User: The target is human BTB/POZ domain-containing protein 19 (BTBD19): MEPLGLVVHGKAEPFSAALRSLVNNPRYSDVCFVVGQERQEVFAHRCLLACRCNFFQRLLGTEPGPGVPSPVVLSTVPTEAFLAVLEFLYTNSVKLYRHSVLEVLTAAVEYGLEELRELCLQFVVKVLDVDLVCEALQVAVTFGLGQLQERCVAFIEAHSQEALRTRGFLELSAAALLPLLRSDKLCVDEAELVRAARSWARVGAAVLERPVAEVAAPVVKELRLALLAPAELSALEEQNRQEPLIPVEQIVEAWKCHALRRGDEARGAPCRRRRGTLPREHHRFLDLSFK

The starting minibinder is: SKIVFIRIWAWFHSPERIIRYAWEDAREYAEEGYEVWIFIYGGTEEELRRIFEALKELLEKAGLKVRIEIKDGTIWIEARE

The two are predicted to dock like this:
């Protein structure tokens, strides 16, 4: 018979606390990072980084260089987020905060830390609110995080008017805005959505140094102008003359919907109501729902 | 060895600013002996292609050893002296 062996365990918290004491500690450190736009020095330990993270294993190699340690510059990650990554690598645990979790998530994606990424995703979902959701959506679209994207879109659908008024909404990329504009579940009227799109395009125009119409071009076809009343379309035409946003052809198609009274053959997204669409008299000709 | 990582969010800058930021940072750090890794995320396919071509030309013209790729909406640059 082979002898029996038993795996025994010491207390986890004292072990974790000892390793946590080495985070950003120059004692025994053999690598220095220069982190963020403030270029803050962060001391670290190659053995812990390399054994816990393939990204750092490849970056740092297996042996220290000769003489004076060479700094590694991480110019765009905030120091707080980088320290959270180190804490996770050293102790297999980390305290996450609402104000920094999206940067920790970004770093986890970039460094290939799948477990930390999943923990951050779970935390973001738990703390999601009106003021965070658009930034979270942008991160989700940027990195192809489909489950987070779906949760952000659903949250915005449920809180549409508040979400559209946030700074985070104005800072969305066109790619992140498209899933919102395609949604039938938005609880906002189309007239308000057009105004939100114009505000969004103005911010993008300033940032990208492009005309408003050029910034809006990727998304404006998702606006459902046929849902607007004639007076609203007329006002939109005047606004469009002063500050072009929407191609004239799209406005013409909306007028054609009115003129042709498309109640019995209307199809496609441009005519379909959203959850928040306020009623207008002409909608009786657009609604072909036979359910 | 010395390495620097730089992240640029394409949707927050004009293509002209992205080209300038990436070029200036790559050149400055490479002159200090760094291997430079730049990741540019987002942007339209047309914008990324424009940025890609401009940066490839500028970095190679400066005499840097460059590897540059575009995939999945991301431009990846490795540059060194």
């Amino acid at each position: 018979m082979e002898p029996l062996g038993l795996v025994v365990h010491g207390k986890a918290e004292p072990f974790s606390a000892a390793l946590r004491s080495l985070v950003n500690n120059p004692r025994y450190s053999d690598v220095c990072f220069v982190v963020g736009q403030e270029r803050q020095e962060v001391f670290a330990h190659r053995c812990l980084l390399a054994c816990r993270c393939n990204f750092f294993q490849r970056l740092l190699g297996t042996e220290p260089g000769p003489g004076v340690p060479s700094p590694v510059v991480l110019s765009t990650v905030p120091t707080e987020a980088f320290l959270a990554v180190l804490e996770f690598l050293y102790t297999n645990s980390v305290k996450l905060y609402r104000h920094s979790v999206l940067e920790v998530l970004t770093a986890a994606v970039e460094y290939g830390l799948e477990e930390l990424r999943e923990l951050c995703l779970q935390f973001v979902v738990k703390v999601l609110d009106v003021d965070l959701v658009c930034e979270a959506l942008q991160v989700a679209v940027t990195f192809g995080l489909g489950q987070l994207q779906e949760r952000c879109v659903a949250f915005i659908e449920a809180h549409s008017q508040e979400a559209l008024r946030t700074r985070g909404f104005l800072e969305l990329s066109a790619a992140a805005l498209l899933p919102l504009l395609r949604s039938d579940k938005l609880c906002v009227d189309e007239a308000e959505l057009v105004r939100a799109a114009r505000s969004w395009a103005r911010v993008g125009a300033a940032v990208l140094e492009r005309p408003v119409a050029e910034v809006a071009a990727p998304v404006v076809k998702e606006l459902r102008l046929a849902l607007l009343a004639p007076a609203e379309l007329s006002a939109l035409e005047e606004q469009n003359r002063q500050e072009p946003l929407i191609p004239v052809e799209q406005i013409v198609e909306a007028w054609k919907c009115h003129a042709l009274r498309r109640g019995d053959e209307a199809r496609g997204a441009p005519c379909r109501r959203r959850r928040g669409t306020l009623p207008r008299e002409h909608h009786r000709f657009l609604d072909l729902s036979f359910k | 060895s010395k390495i620097v990582f730089i992240r640029i969010w394409a949707w927050f800058h004009s293509p002209e600013r992205i080209i300038r930021y990436a070029w200036e940072d790559a050149r400055e750090y490479a002159e200090e002996g760094y291997e430079v890794w730049i990741f540019i995320y987002g942007g339209t396919e047309e914008e990324l292609r424009r940025i890609f071509e401009a940066l490839k030309e500028l970095l190679e013209k400066a005499g840097l050893k460059v590897r540059i790729e575009i995939k999945d909406g991301t431009i990846w640059i490795e540059a060194r002296e």

What does the site look like?

Model: The target offers a strand from Pro71 to Leu74, hydrophobic helix residues such as Phe55, Leu59 and Phe143, the acidic Glu103 and Glu110, and a stretch from Val207 to Arg210. All structures and binding effects here are computed, not measured.

User: What does F12L/W23L/D25E do to the binder?

Model: This candidate ranks far higher and becomes the current lead. The starting design cannot be placed reliably on the target, whereas now Leu12, in a binder loop, grazes target Val207 and Leu208. The other two positions, in the first helix, make no lasting contact, so the contacts leave the gain largely unexplained.

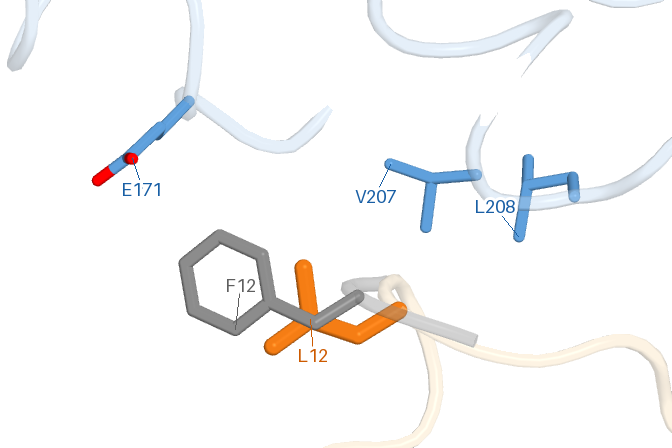
F12L is shown with target Glu171, Val207 and Leu208, with the old side chain gray, the new one orange and target residues blue. Here and below, any dashes link polar atoms that lie close in one sampled model; the text follows the consensus of the predictions, so the two can differ.

User: What about I3L?

Model: It is predicted to be harmless, and the lead stays. In the binder's first strand, Ile3 rests against target Leu59 and pairs its backbone with Val73. Leucine keeps both and adds target Val72 and a backbone bond to Pro71, but binder Glu78 loses its salt bridge to target Arg58.

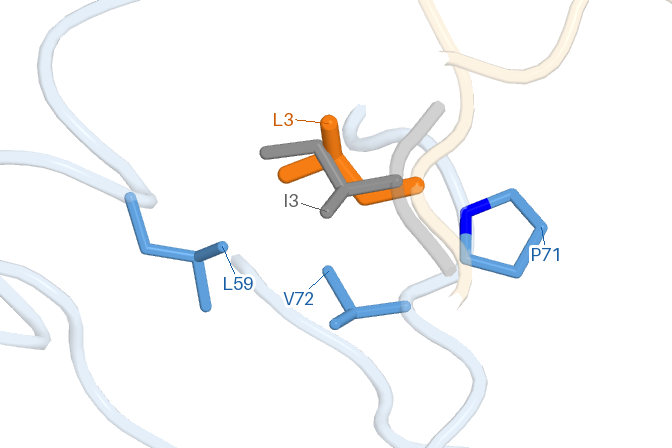
I3L is shown with target Leu59, Pro71 and Val72.

User: And L12R/E16D/L23W?

Model: The predicted effect is positive, and all three carry forward. Arg12 only brushes target Val207 and Leu208, as leucine does, and the two helix positions stay uninvolved. Binder Ile3 gains a backbone bond to target Pro71. Arginine may suit an exposed loop better, but no substitution is isolated.

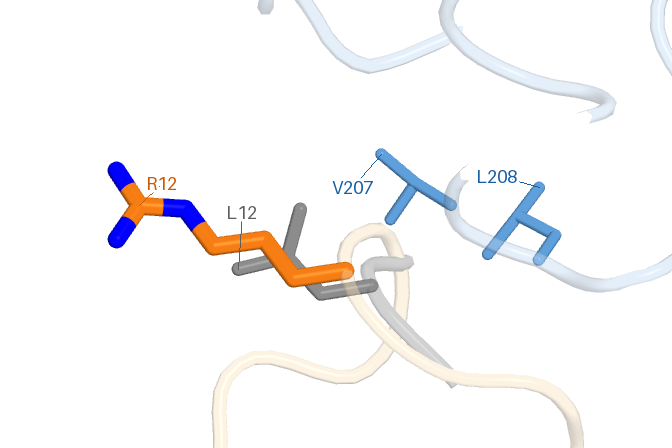
L12R appears beside target Val207 and Leu208.

User: How does R7M/D16E/F39R fare?

Model: It is predicted to bind far worse and is dropped. Arg7, in the binder's first strand, forms salt bridges with target Glu103 and Glu110. Neutral methionine touches target Thr76 and Glu110 but cannot pair charges, which is the likely cost. A new bridge from binder Arg39 to Glu110 does not rescue the candidate, and binder Glu16 sits near the similarly charged target Glu209.

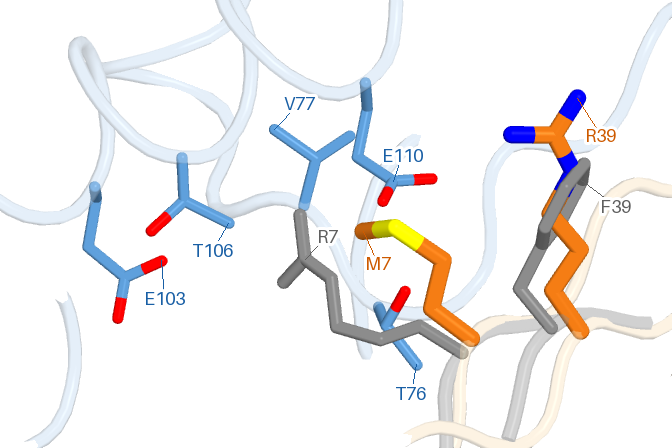
R7M and F39R are shown with target Thr76, Val77, Glu103, Thr106 and Glu110.

User: What happens with H13F/D16E/R50E?

Model: It ranks about level, so the lead stands. Either ring at loop position 13 just skims target Leu208, and helix positions 16 and 50 engage nothing consistently, before or after.

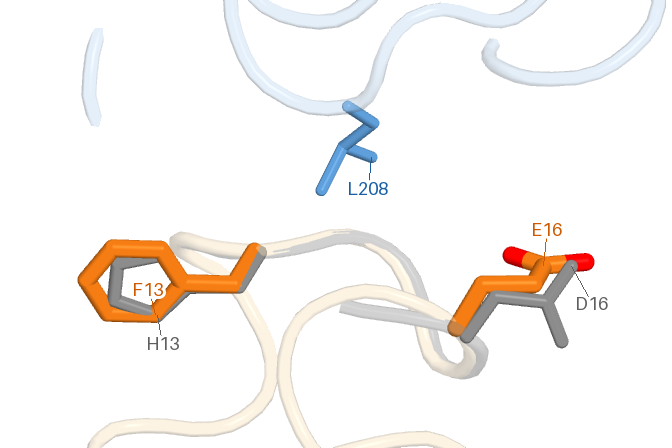
H13F and D16E appear with target Leu208.

User: And A10S?

Model: The predicted effect is neutral, and alanine stays. Both small side chains at this loop position scarcely reach target Leu208, so the added hydroxyl apparently finds little to do.

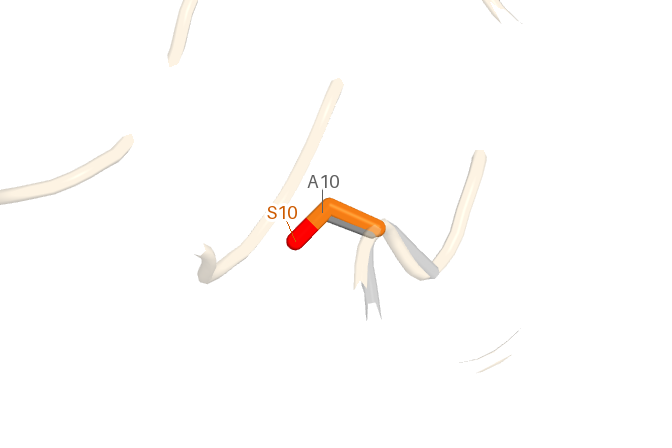
A10S is shown with no target residue near enough to draw.

User: What about D16E/Y41R/T44S?

Model: This candidate underperforms in silico and is set aside. Tyr41, in the binder's second strand, hydrogen-bonds to target Glu110 and lies against it and Phe143. Arginine keeps the Phe143 contact and forms a salt bridge with Glu110, but binder Arg7 loses its bridge to target Glu103, perhaps because the arginines compete. Binder Glu16 merely grazes target Arg210, and loop position 44 stays uninvolved.

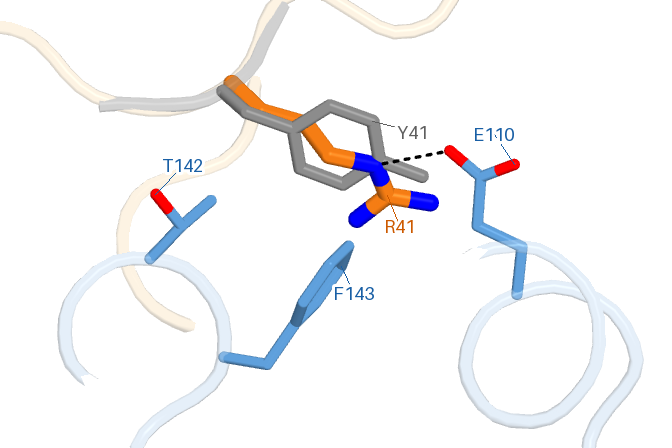
Y41R is shown with target Glu110, Thr142 and Phe143.

User: And D16E/Y41F/T44D?

Model: It ranks far lower than the current lead, which stays. Phenylalanine preserves the ring's contacts with target Glu110 and Phe143 but lacks the hydroxyl that bonds to Glu110. Positions 16 and 44 have no persistent partners. This suggests that position 41 needs a hydrogen-bond donor, which arginine also supplies, though Asp44 could contribute to the drop.

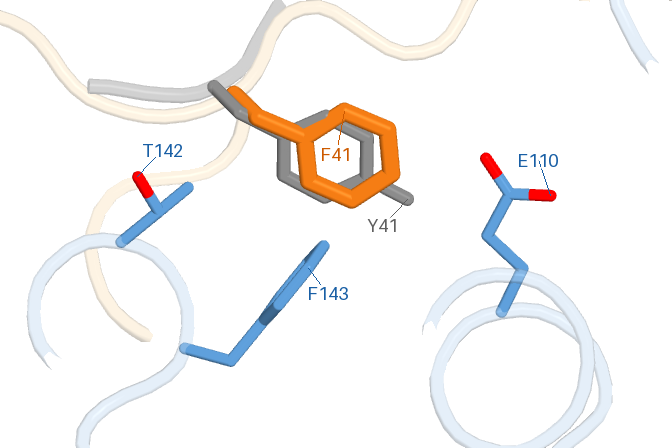
Y41F is shown with target Glu110, Thr142 and Phe143.

User: What does I3F/D16E do?

Model: It is predicted to be slightly helpful and becomes the current lead. Phe3 retains the contact with target Leu59 and the backbone bonds to Pro71 and Val73, while its larger side chain reaches Val72. Binder Glu16 brushes target Arg210. Either substitution could account for the small gain.

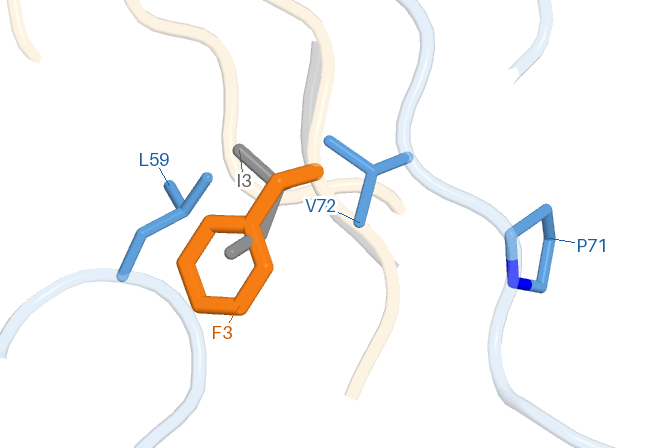
I3F appears with target Leu59, Pro71 and Val72.

User: How about F3I/H13W?

Model: The predicted effect is negative, so neither is kept. Ile3 gives up target Val72, while Trp13, like histidine, hardly meets target Val207 and Leu208. Binder Trp9 and Tyr41 lose contact with target Thr142, and binder Arg17 loses its bridge to target Glu209. The bulky tryptophan may unsettle that end of the interface.

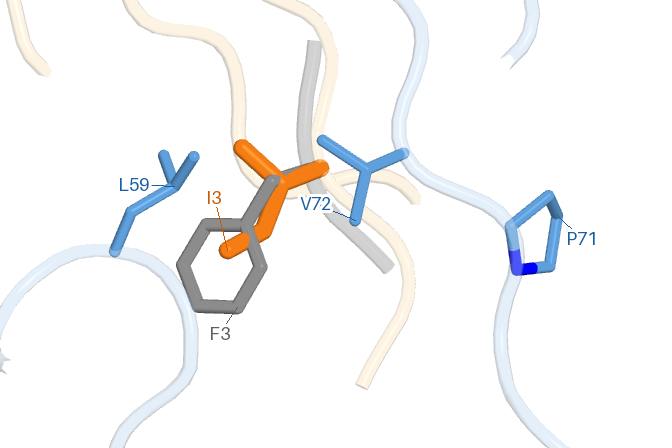
F3I is shown with target Leu59, Pro71 and Val72.

User: And F3I/S14D/F39R?

Model: It performs about equally in silico, leaving the lead unchanged. Ile3 loses target Val72 and the backbone bond to Pro71. Loop position 14 trades contact with target Leu208 for a salt bridge to Arg210, and binder Arg39 bonds to the backbone of target Glu110. Gains and losses may cancel.

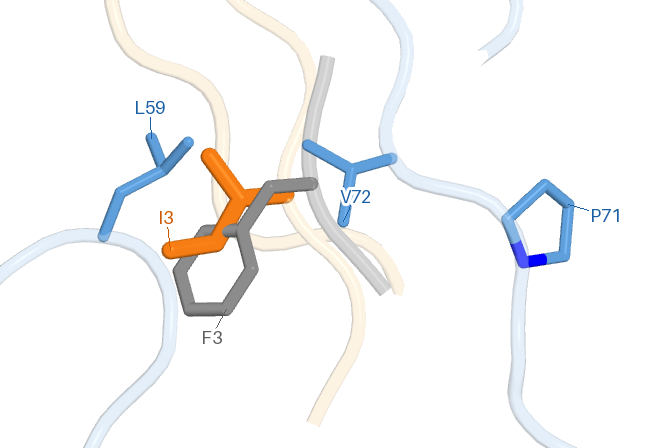
F3I appears beside target Leu59, Pro71 and Val72.

User: What about F39R/R50E/W76Y?

Model: This candidate outperforms the current lead in silico and replaces it. In the binder's second strand, Phe39 has no stable partner, whereas arginine hydrogen-bonds to the backbone of target Glu110. R50E removes a positive charge in the second helix near target Arg210, plausibly easing repulsion. Position 76, in the fourth strand, stays uninvolved. Binder Phe5 also gains target Phe55, and binder Glu78 bridges to target Arg58. F39R and R50E each appear in earlier neutral candidates, so neither earns sole credit.

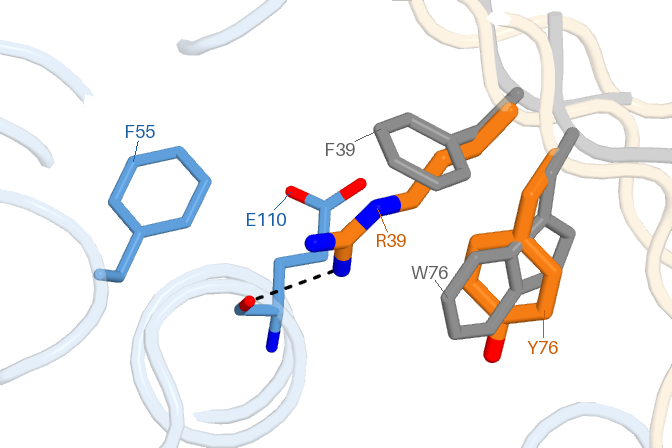
F39R and W76Y are shown with target Phe55 and Glu110.

User: What does F3I do alone?

Model: It is predicted to be harmless, though Phe3 stays. Isoleucine loses target Val72 but keeps Leu59 and the backbone pairing. The Val72 contact therefore seems dispensable, which points toward H13W in the earlier decline, albeit on a different lead.

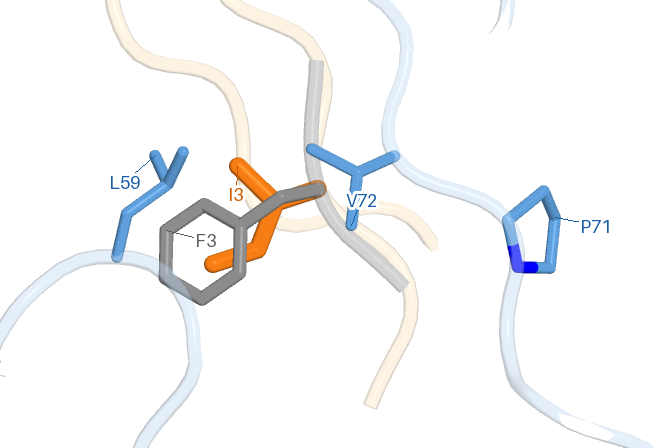
F3I is drawn with target Leu59, Pro71 and Val72.

User: And R12K/F52L/R67E?

Model: It is predicted to bind about as well and is not adopted. Lys12 still grazes target Val207, and helix position 52 remains out of contact. R67E, in the third strand, removes a like charge near target Arg58. Any relief may be offset as binder Arg7 and Trp9 lose their packing against target Thr76 and Thr142, respectively.

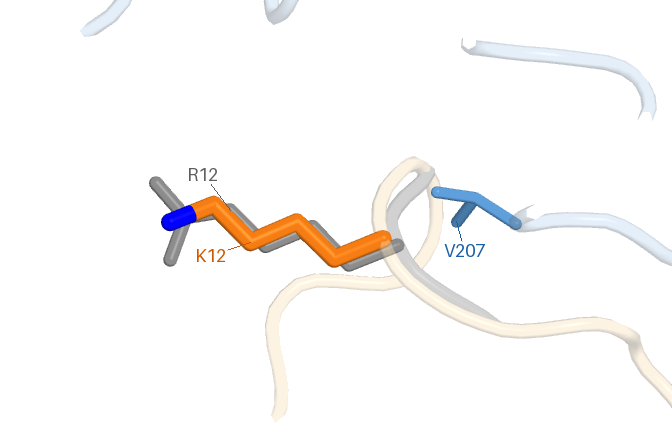
R12K appears beside target Val207.

User: How does S1N fare?

Model: The ranking hardly moves, and serine stays. At the binder's tip, serine skims target Thr62, Ser70 and Pro71, while asparagine lightly touches Leu60, Glu63 to Gly65, and Ser70. New bonds from binder Trp11 and Arg12 to target Glu171 bring no evident benefit.

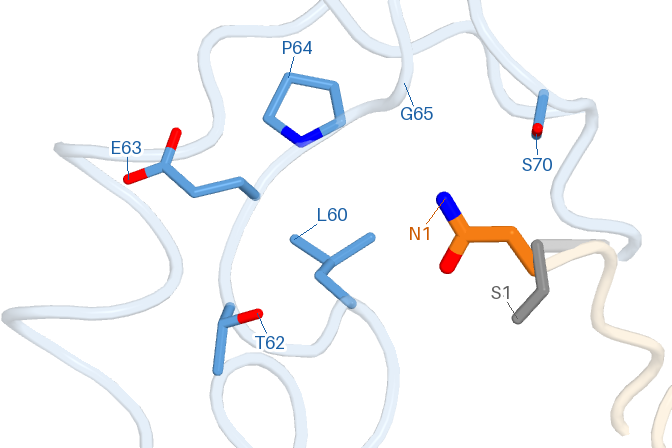
S1N is shown with target Leu60, Thr62, Glu63, Pro64, Gly65 and Ser70.

User: What about I68V?

Model: It is predicted to be harmful, so isoleucine remains. Neither residue at this third-strand position holds a target contact, and the contacts don't explain the decline. The smaller valine might support the binder's own fold less well.

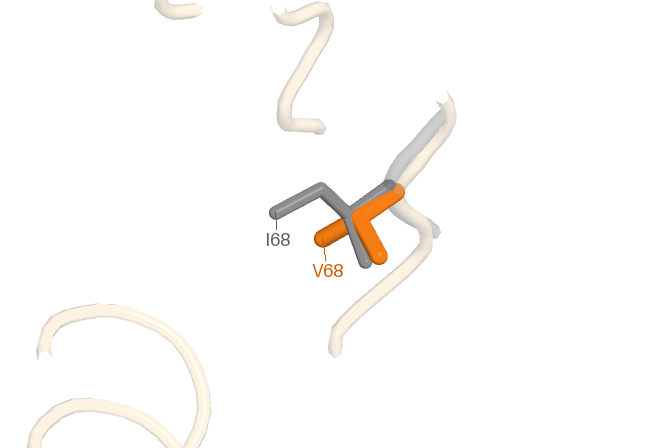
I68V is shown with no target residue within drawing range.

User: Which design comes out best, and what does this target want?

Model: The best carries I3F/F12R/D25E/F39R/R50E/W76Y and ranks far higher than the start, with a confidently predicted interface: SKFVFIRIWAWRHSPERIIRYAWEEAREYAEEGYEVWIRIYGGTEEELREIFEALKELLEKAGLKVRIEIKDGTIYIEARE

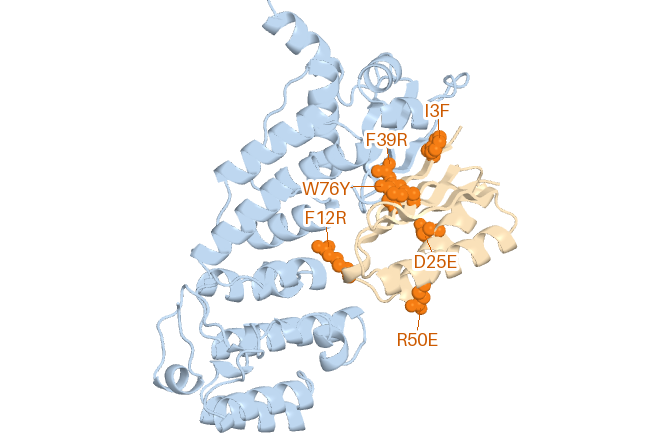
The whole complex shows the target in pale blue and the binder in pale orange, with side chains that differ from the start as orange spheres.

The predictions favor a first strand whose backbone pairs, through positions 3 and 5, with target Pro71, Val73 and Ser75. Position 3 suits a hydrophobic side chain against target Leu59, with isoleucine, leucine and phenylalanine performing similarly.

Around target Glu103 and Glu110, they favor positive charge and hydrogen-bond donors on the binder: Arg7 for salt bridges, Tyr41 for both its ring and its hydroxyl, and possibly Arg39 for the Glu110 backbone.

Aromatic binder residues supply much of the remaining modelled interface, although no substitution tests them. Phe5 and Trp37 meet target Phe55, Trp9 meets target Thr142 and Phe143, and Trp11 meets target Gln138 and Thr142. Binder Arg17, Glu47 and Glu78 complement the charges of target Glu209, Arg210 and Arg58, respectively.

The predictions argue against shortening binder Ile68 to valine. Less directly, because other substitutions accompany them, they also disfavor removing the charge at position 7, replacing Tyr41 with phenylalanine or arginine, and placing tryptophan at position 13.